Biochemist: This site poses a split problem. Greasy helix surfaces call for shape-filling nonpolar side chains, yet acidic residues lie close by, next to a loop carrying both arginines and aspartates. A binder must cover the first without mishandling the second. The target is a phage tail assembly protein from Acetobacteraceae, and the binder is a nanobody. No measured affinities support anything said here: structures and outcomes alike are computed. Numbering runs sequentially along each chain.

Target sequence: MTHGPSDSDLMVVLDSSPNDCEIVREKSGEMLIRLDPPINGETHLTLKEPTVYQVKQAADVIGQRASSESVYDSQISLVSLVAGCSSELVNQMPTRKLDEAVAYVCSFEDNARRDMMDPDALDKIDLSLEKIIVFPKQIEGGGRSFSEMKLREPEVKERRRFKAAESGGSMSSIMRGEIQLVQDVSGWHPAAIMRMPISKFAEASDYLTGFFLGGQKTGKASPSI

Starting nanobody, our first reference: QVQLVESGGGLVQAGGSLRLSCAASERTFRYSNVGWFRQAPGKEREFVAAISWIGDSADYADSVKGRFTISRDNNKNTISLQMNSLKPEDTAVYYCAAGKSMLSLGLGKGIDHWGQGTQVTVSS

The two are predicted to dock like this:
Amino acid sequence: MTHGPSDSDLMVVLDSSPNDCEIVREKSGEMLIRLDPPINGETHLTLKEPTVYQVKQAADVIGQRASSESVYDSQISLVSLVAGCSSELVNQMPTRKLDEAVAYVCSFEDNARRDMMDPDALDKIDLSLEKIIVFPKQIEGGGRSFSEMKLREPEVKERRRFKAAESGGSMSSIMRGEIQLVQDVSGWHPAAIMRMPISKFAEASDYLTGFFLGGQKTGKASPSI
Amino acid sequence: QVQLVESGGGLVQAGGSLRLSCAASERTFRYSNVGWFRQAPGKEREFVAAISWIGDSADYADSVKGRFTISRDNNKNTISLQMNSLKPEDTAVYYCAAGKSMLSLGLGKGIDHWGQGTQVTVSS
């Protein structure tokens, strides 16, 4: 599956081509990557936060061929989807520029996920009765529009469905489990979930799976420790 | 500052086995996504295996599938890599890493927590 840009998609990028990445970051948090010399006439790529769909596509590529080649294929796929350009164009980028692009795109999920290497991580787990995630731009899916996601502690049956959906032993199956869990609790259409910014999805998934961490905090403590 | 520490490397004959361990001082390590990577001289670091914190789900590079097993021991707060049927091409420095997402582990990018590595050498 590719979503390479059309000529009209590229014309939108050209309209926003200052030579200074600082300006682009101020505008919307997008990153403008300068291509000097140009590649296929393109002087810049514009990167923005990936969607759940784009991240899942990258995970699927890794899972198909678990090798150093598939890692590059996954990086190229992720960047081309996010930038709205062809994978052929991305494959011609200087290696340092691809590294920058991947690091930037991956940072959105990583910055939103909880850090379990933090010694205080368990004290920071959000176990509130309700979590509301607000979307400044509404998300479309299944003929509906969504501007907020309301979440609560998962039921046992939802946890069981999560386990069933994530089984299969791959990164993509873990995301499938997370998508199932978010769908079950939020009632959002799965197409809308796939269109979510990855950081909002990570926030939702971490809240829901946070209830799976703390059996000891809920009084179901293991005798160990 | 939290540090990951690998152990269990060494010299082994082809067809042999080794078990690598990755430990951290933080008790919350048991809830981290952990990956193993390796780097042979003159080559790029490559993904070997990863295990999700939330399930028993693990992912493996095709080159090690069926021979290597990643596992979590919550009692010891460690992640292990059991390496069987070792081949000379498995010779490398092996690193463990903890990541916030499985994607970052799979891509080997944006990972903040790496071990210092342990050498595995497989002789013919």

Biochemist: Start with CDR3, the binder's longest loop. How is the design with L103I and G106Y predicted to fare against the reference?

Structural biologist: It is predicted to fare better, so it becomes the reference. The binder's L103 packs against target V55 and A58, whereas I103 rests on M171. G106 has almost no contact; Y106 lies against I62, A66 and M171. A broad aromatic ring probably covers nonpolar surface that glycine cannot, though the two mutations came together and share the credit.

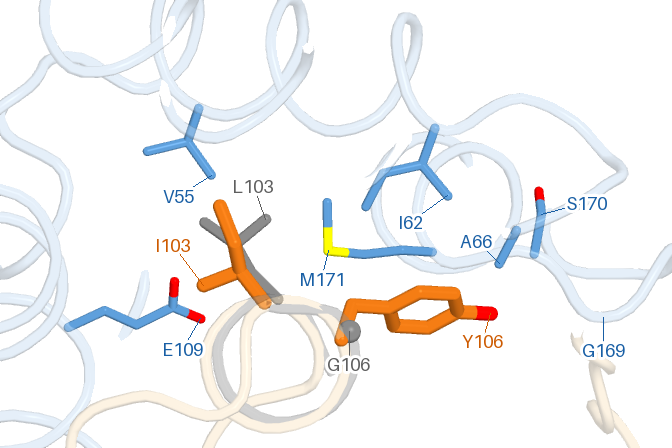
Close-up of L103I and G106Y, with old side chains in gray, new ones in orange and target residues, including I62, A66 and M171, in blue. Here and below, any dashes link polar atoms that lie close in one sampled model; the text goes by what most predictions agree on, which may be fewer bonds.

Biochemist: What's the predicted verdict on I103V with S104R, in the same loop?

Structural biologist: Unfavourable, with far weaker binding expected. V103 loses the packing on M171 and finds little in its place. S104 hydrogen-bonds to target D110; R104 forms a salt bridge with D110 and also reaches C106. Nearby, S101 loses its own hydrogen bond to D110. The smaller valine may cover too little surface, and the new salt bridge evidently doesn't compensate.

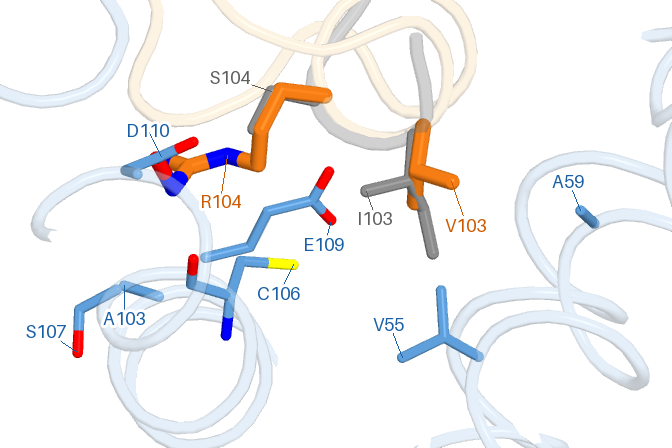
Close-up of I103V and S104R, with target residues including V55, C106 and D110.

Biochemist: Now CDR2, at the edge of the interface. Does the design with S57G and D59S enhance predicted binding?

Structural biologist: No, predicted binding is essentially unaltered, and the reference stays. S57 hydrogen-bonds to target E166 and packs on G169 and I174; G57 gives up nearly all of that. D59 packs on S170, while S59 hydrogen-bonds to the backbone of G169. That new bond may offset part of the loss, which would suit a tolerant edge.

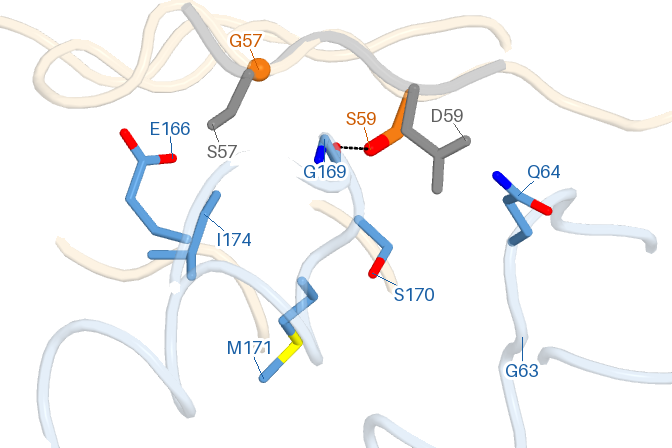
Close-up of S57G and D59S, with target residues including E166, G169, S170 and I174.

Biochemist: Next, I54V in CDR2 and L107A in CDR3. Should this design bind worse than the reference?

Structural biologist: Yes, worse, by prediction. V54 still packs on target F162 but loses K163. L107 packs on Q75 and V102, and A107 keeps only Q75. Both mutations trim a nonpolar side chain, so lost coverage is the likely reason, though the pair can't be separated.

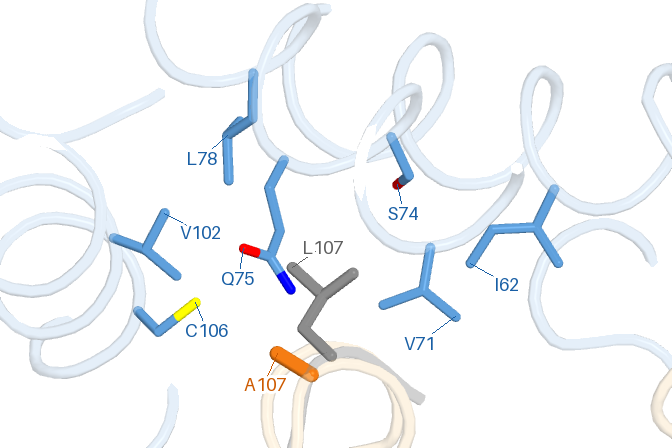
Close-up of L107A, with target residues including Q75, V102 and C106.

Biochemist: Tell me plainly whether S57R with K100G helps or harms predicted binding.

Structural biologist: It harms it. R57 swaps the hydrogen bond to target E166 for one to the backbone of S167, and loses I174. K100, in CDR3, hydrogen-bonds to the backbone of D110 and packs on D110, R114 and D115; G100 keeps only a trace of this. Glycine has neither the reach nor the positive charge that suits those aspartates.

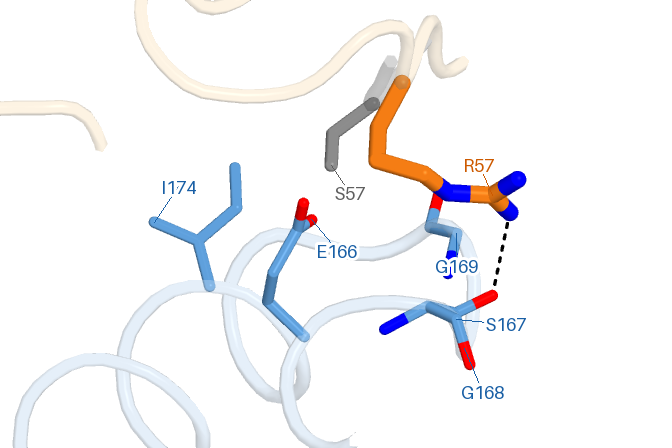
Close-up of S57R, with target residues including E166, S167 and G169.

Biochemist: Then a milder change at that lysine: K100T, together with Y106M. How is it predicted to fare?

Structural biologist: It fares worse in the predictions. T100 hydrogen-bonds to target D110 and touches D115, but no longer reaches R114. M106 keeps I62 and M171 and loses A66. Threonine is shorter than lysine and uncharged, which may matter beside the aspartates; the change at 106 may contribute too.

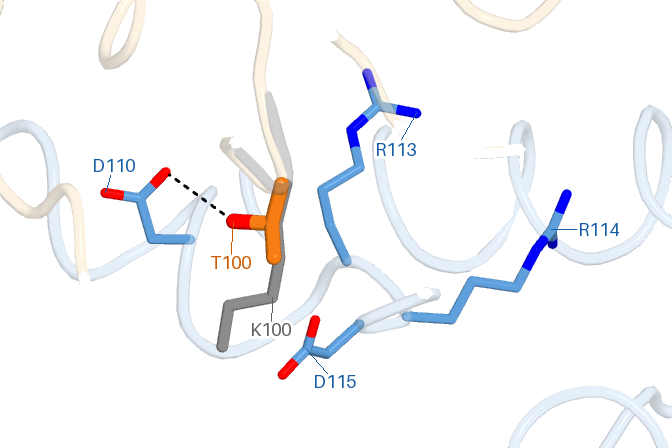
Close-up of K100T, with target residues D110, R113, R114 and D115.

Biochemist: What's the predicted verdict on S104M with L107S?

Structural biologist: Unfavourable, with weaker binding expected. M104 packs on target C106 and D110 but can't replace the serine's hydrogen bond to D110. S107 loses the packing on V102 and keeps only faint contact with Q75. One mutation puts a nonpolar group beside an acid, the other a small polar group by a nonpolar patch: a plausible double mismatch.

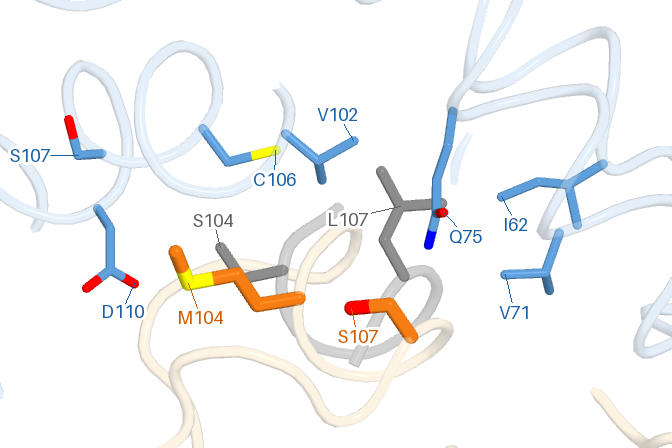
Close-up of S104M and L107S, with target residues including Q75, V102, C106 and D110.

Biochemist: Does T28V in CDR1, combined with S101D in CDR3, enhance predicted binding?

Structural biologist: No, it is predicted to reduce binding. T28 hydrogen-bonds to the backbone of target M116 and packs on M116 and L122; V28 keeps only L122. D101 still packs on E109, but it loses the hydrogen bond to D110 and sets a negative charge near both acids. That repulsion is a likely cause, alongside valine's inability to hydrogen-bond through its side chain.

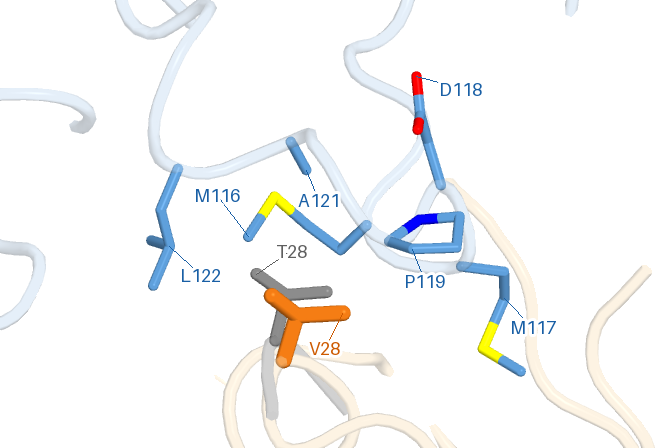
Close-up of T28V, with target residues including M116 and L122.

Biochemist: Reverse the charge, then: S101K, with K109R deeper in the site. Should this design bind worse than the reference?

Structural biologist: Yes, far worse, according to the predictions. The local contacts don't explain it. K101 forms salt bridges with target E109 and D110, and R109 keeps lysine's salt bridge with D99 and its packing on V102. Some packing disappears elsewhere, including the binder's L4 on M117 and W53 on T209, but that is hardly a full account.

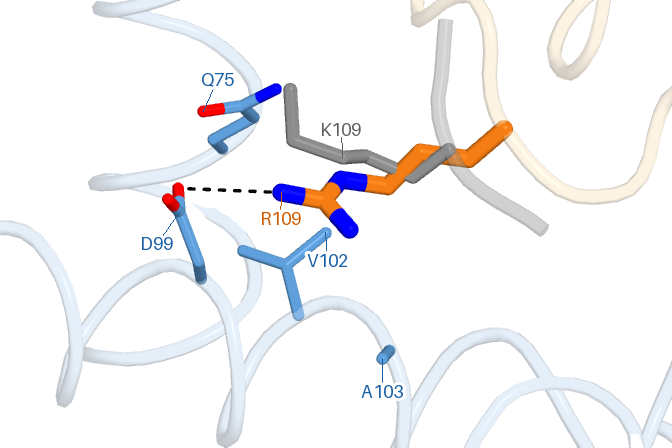
Close-up of K109R, with target residues Q75, D99, V102 and A103.

Biochemist: Tell me plainly whether K100R with H113R, both in CDR3, helps or harms.

Structural biologist: Neither, really; predicted binding stays about the same, and so does the reference. The binder's R100 keeps the hydrogen bond to the backbone of target D110 and adds a salt bridge with D115. The binder's R113 also pairs with D115 while still packing on M117, as H113 does. Keeping a long, positive side chain at 100 probably preserves what lysine offers there, but the added salt bridges bring no predicted gain.

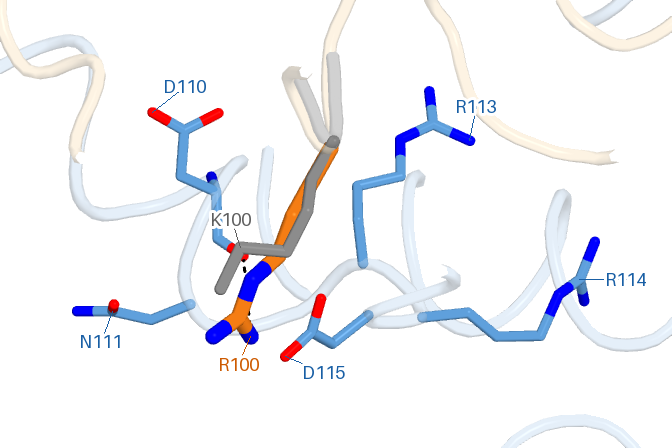
Close-up of K100R, with target residues including D110, R113, R114 and D115.

Biochemist: Back to position 107, now with an aromatic: L107F, plus G55S in CDR2. How is this design predicted to fare?

Structural biologist: It is predicted to fare better, and it becomes the new reference. F107 keeps L107's contacts with target Q75 and V102 and adds S74 and C106. G55 has no steady contact, while S55 hydrogen-bonds to E166 and packs on I174; S57 gives up its own bond to E166. The larger ring probably covers more of the helix surface, but either mutation could be behind the gain.

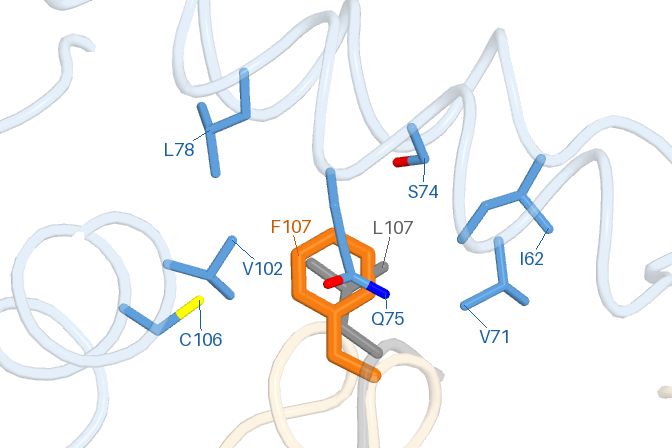
Close-up of L107F, with target residues including S74, Q75, V102 and C106.

Biochemist: What's the predicted verdict on S101R with Y106T, against this new reference?

Structural biologist: Unfavourable, with far weaker binding expected. R101 gains salt bridges with target E109 and E178, but loses the hydrogen bond to D110 and sits near the like-charged R113. T106 keeps M171 and touches V71, losing I62 and A66. A small, partly polar side chain is a poor stand-in for tyrosine's ring, though the shares of the two mutations remain unknown.

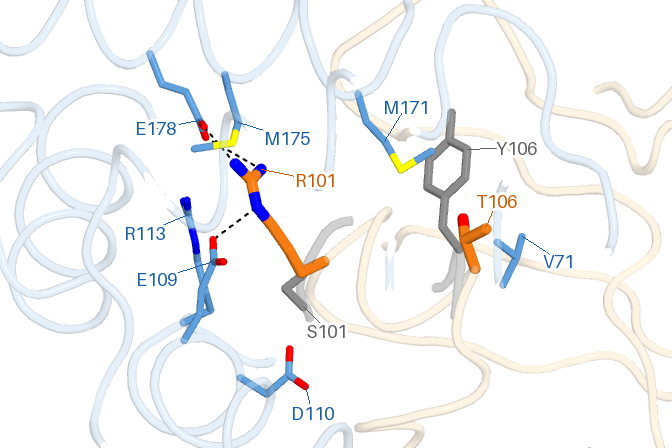
Close-up of S101R and Y106T, with target residues including E109, R113, M171 and E178.

Biochemist: Does Y31R in CDR1, with Y106L, enhance predicted binding?

Structural biologist: No, it is predicted to reduce it. Y31 packs on target M116, L122 and L213 and hydrogen-bonds to the backbone of G214; R31 keeps only M116 and L213. L106 holds I62 and M171 but loses A66. Arginine's charge gains no acidic partner here, which may make it a poor trade for an aromatic ring.

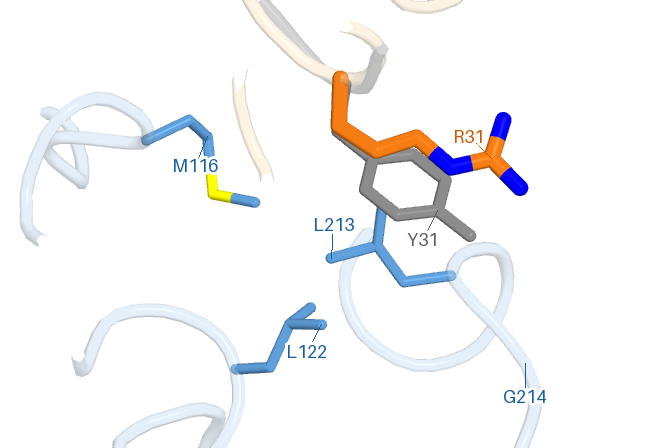
Close-up of Y31R, with target residues M116, L122, L213 and G214.

Biochemist: And M102F with Y106A, both in CDR3: should this design bind worse than the reference?

Structural biologist: Yes, worse, by prediction. F102 packs on target M171 and I174, just as M102 does. A106, by contrast, barely meets I62, V71 and M171. The lost bulk at 106 is the likelier reason, though the pairing leaves this unproven.

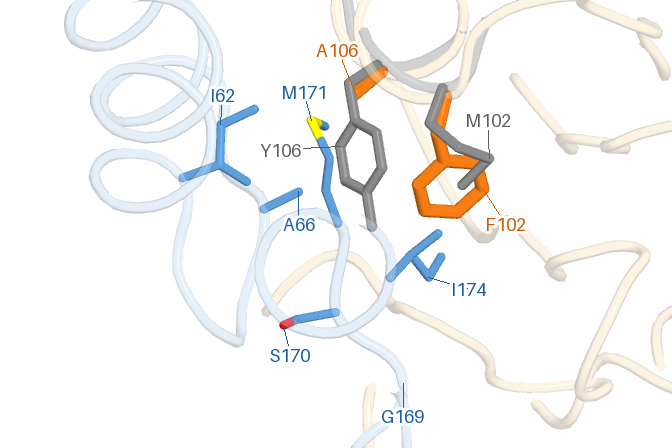
Close-up of M102F and Y106A, with target residues including I62, A66, M171 and I174.

Biochemist: So which design stands as the best overall?

Structural biologist: The one carrying L103I, G106Y, G55S and L107F, which is predicted to bind far better than the starting nanobody.

Best design: QVQLVESGGGLVQAGGSLRLSCAASERTFRYSNVGWFRQAPGKEREFVAAISWISDSADYADSVKGRFTISRDNNKNTISLQMNSLKPEDTAVYYCAAGKSMISLYFGKGIDHWGQGTQVTVSS

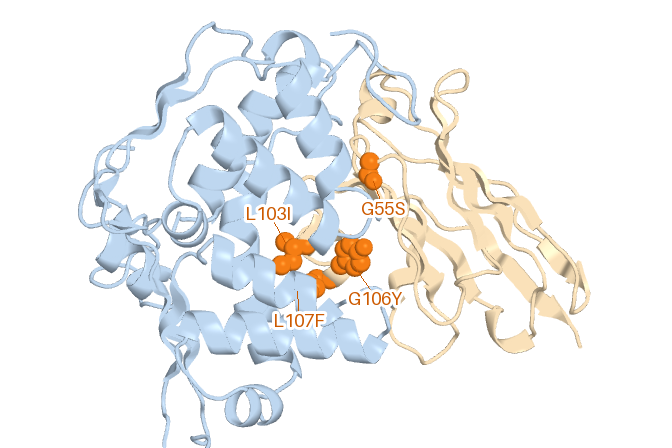
The whole complex, with the target in pale blue, the binder in pale orange and the side chains that differ from the start as orange spheres.

Biochemist: What, then, does this target want from a binder?

Structural biologist: The predictions favor nonpolar bulk from CDR3 against the helices. At 107, phenylalanine appears in an improved design, while alanine and serine appear in weaker ones. At 106, tyrosine is favored: methionine, leucine, threonine and alanine all came with weaker predicted binding, though always beside another mutation. Isoleucine suits 103, with similar doubt.

Near the target's acids, the rules are finer. Position 100 favors a long, positive side chain, lysine or arginine, over glycine or threonine. Positions 101 and 104 favor a small serine that hydrogen-bonds to D110. Aspartate, lysine and arginine at 101 all accompany losses, as do arginine and methionine at 104, so adding charge because an acid is nearby is not a safe rule. K109 already pairs with D99.

In CDR1, T28 and Y31 look worth keeping, and in CDR2, S55 adds a polar contact with E166. Position 57 seems more forgiving, at least toward glycine. Above all, avoid shaving down the side chains that cover the helices, and don't count on a new salt bridge to repay lost packing.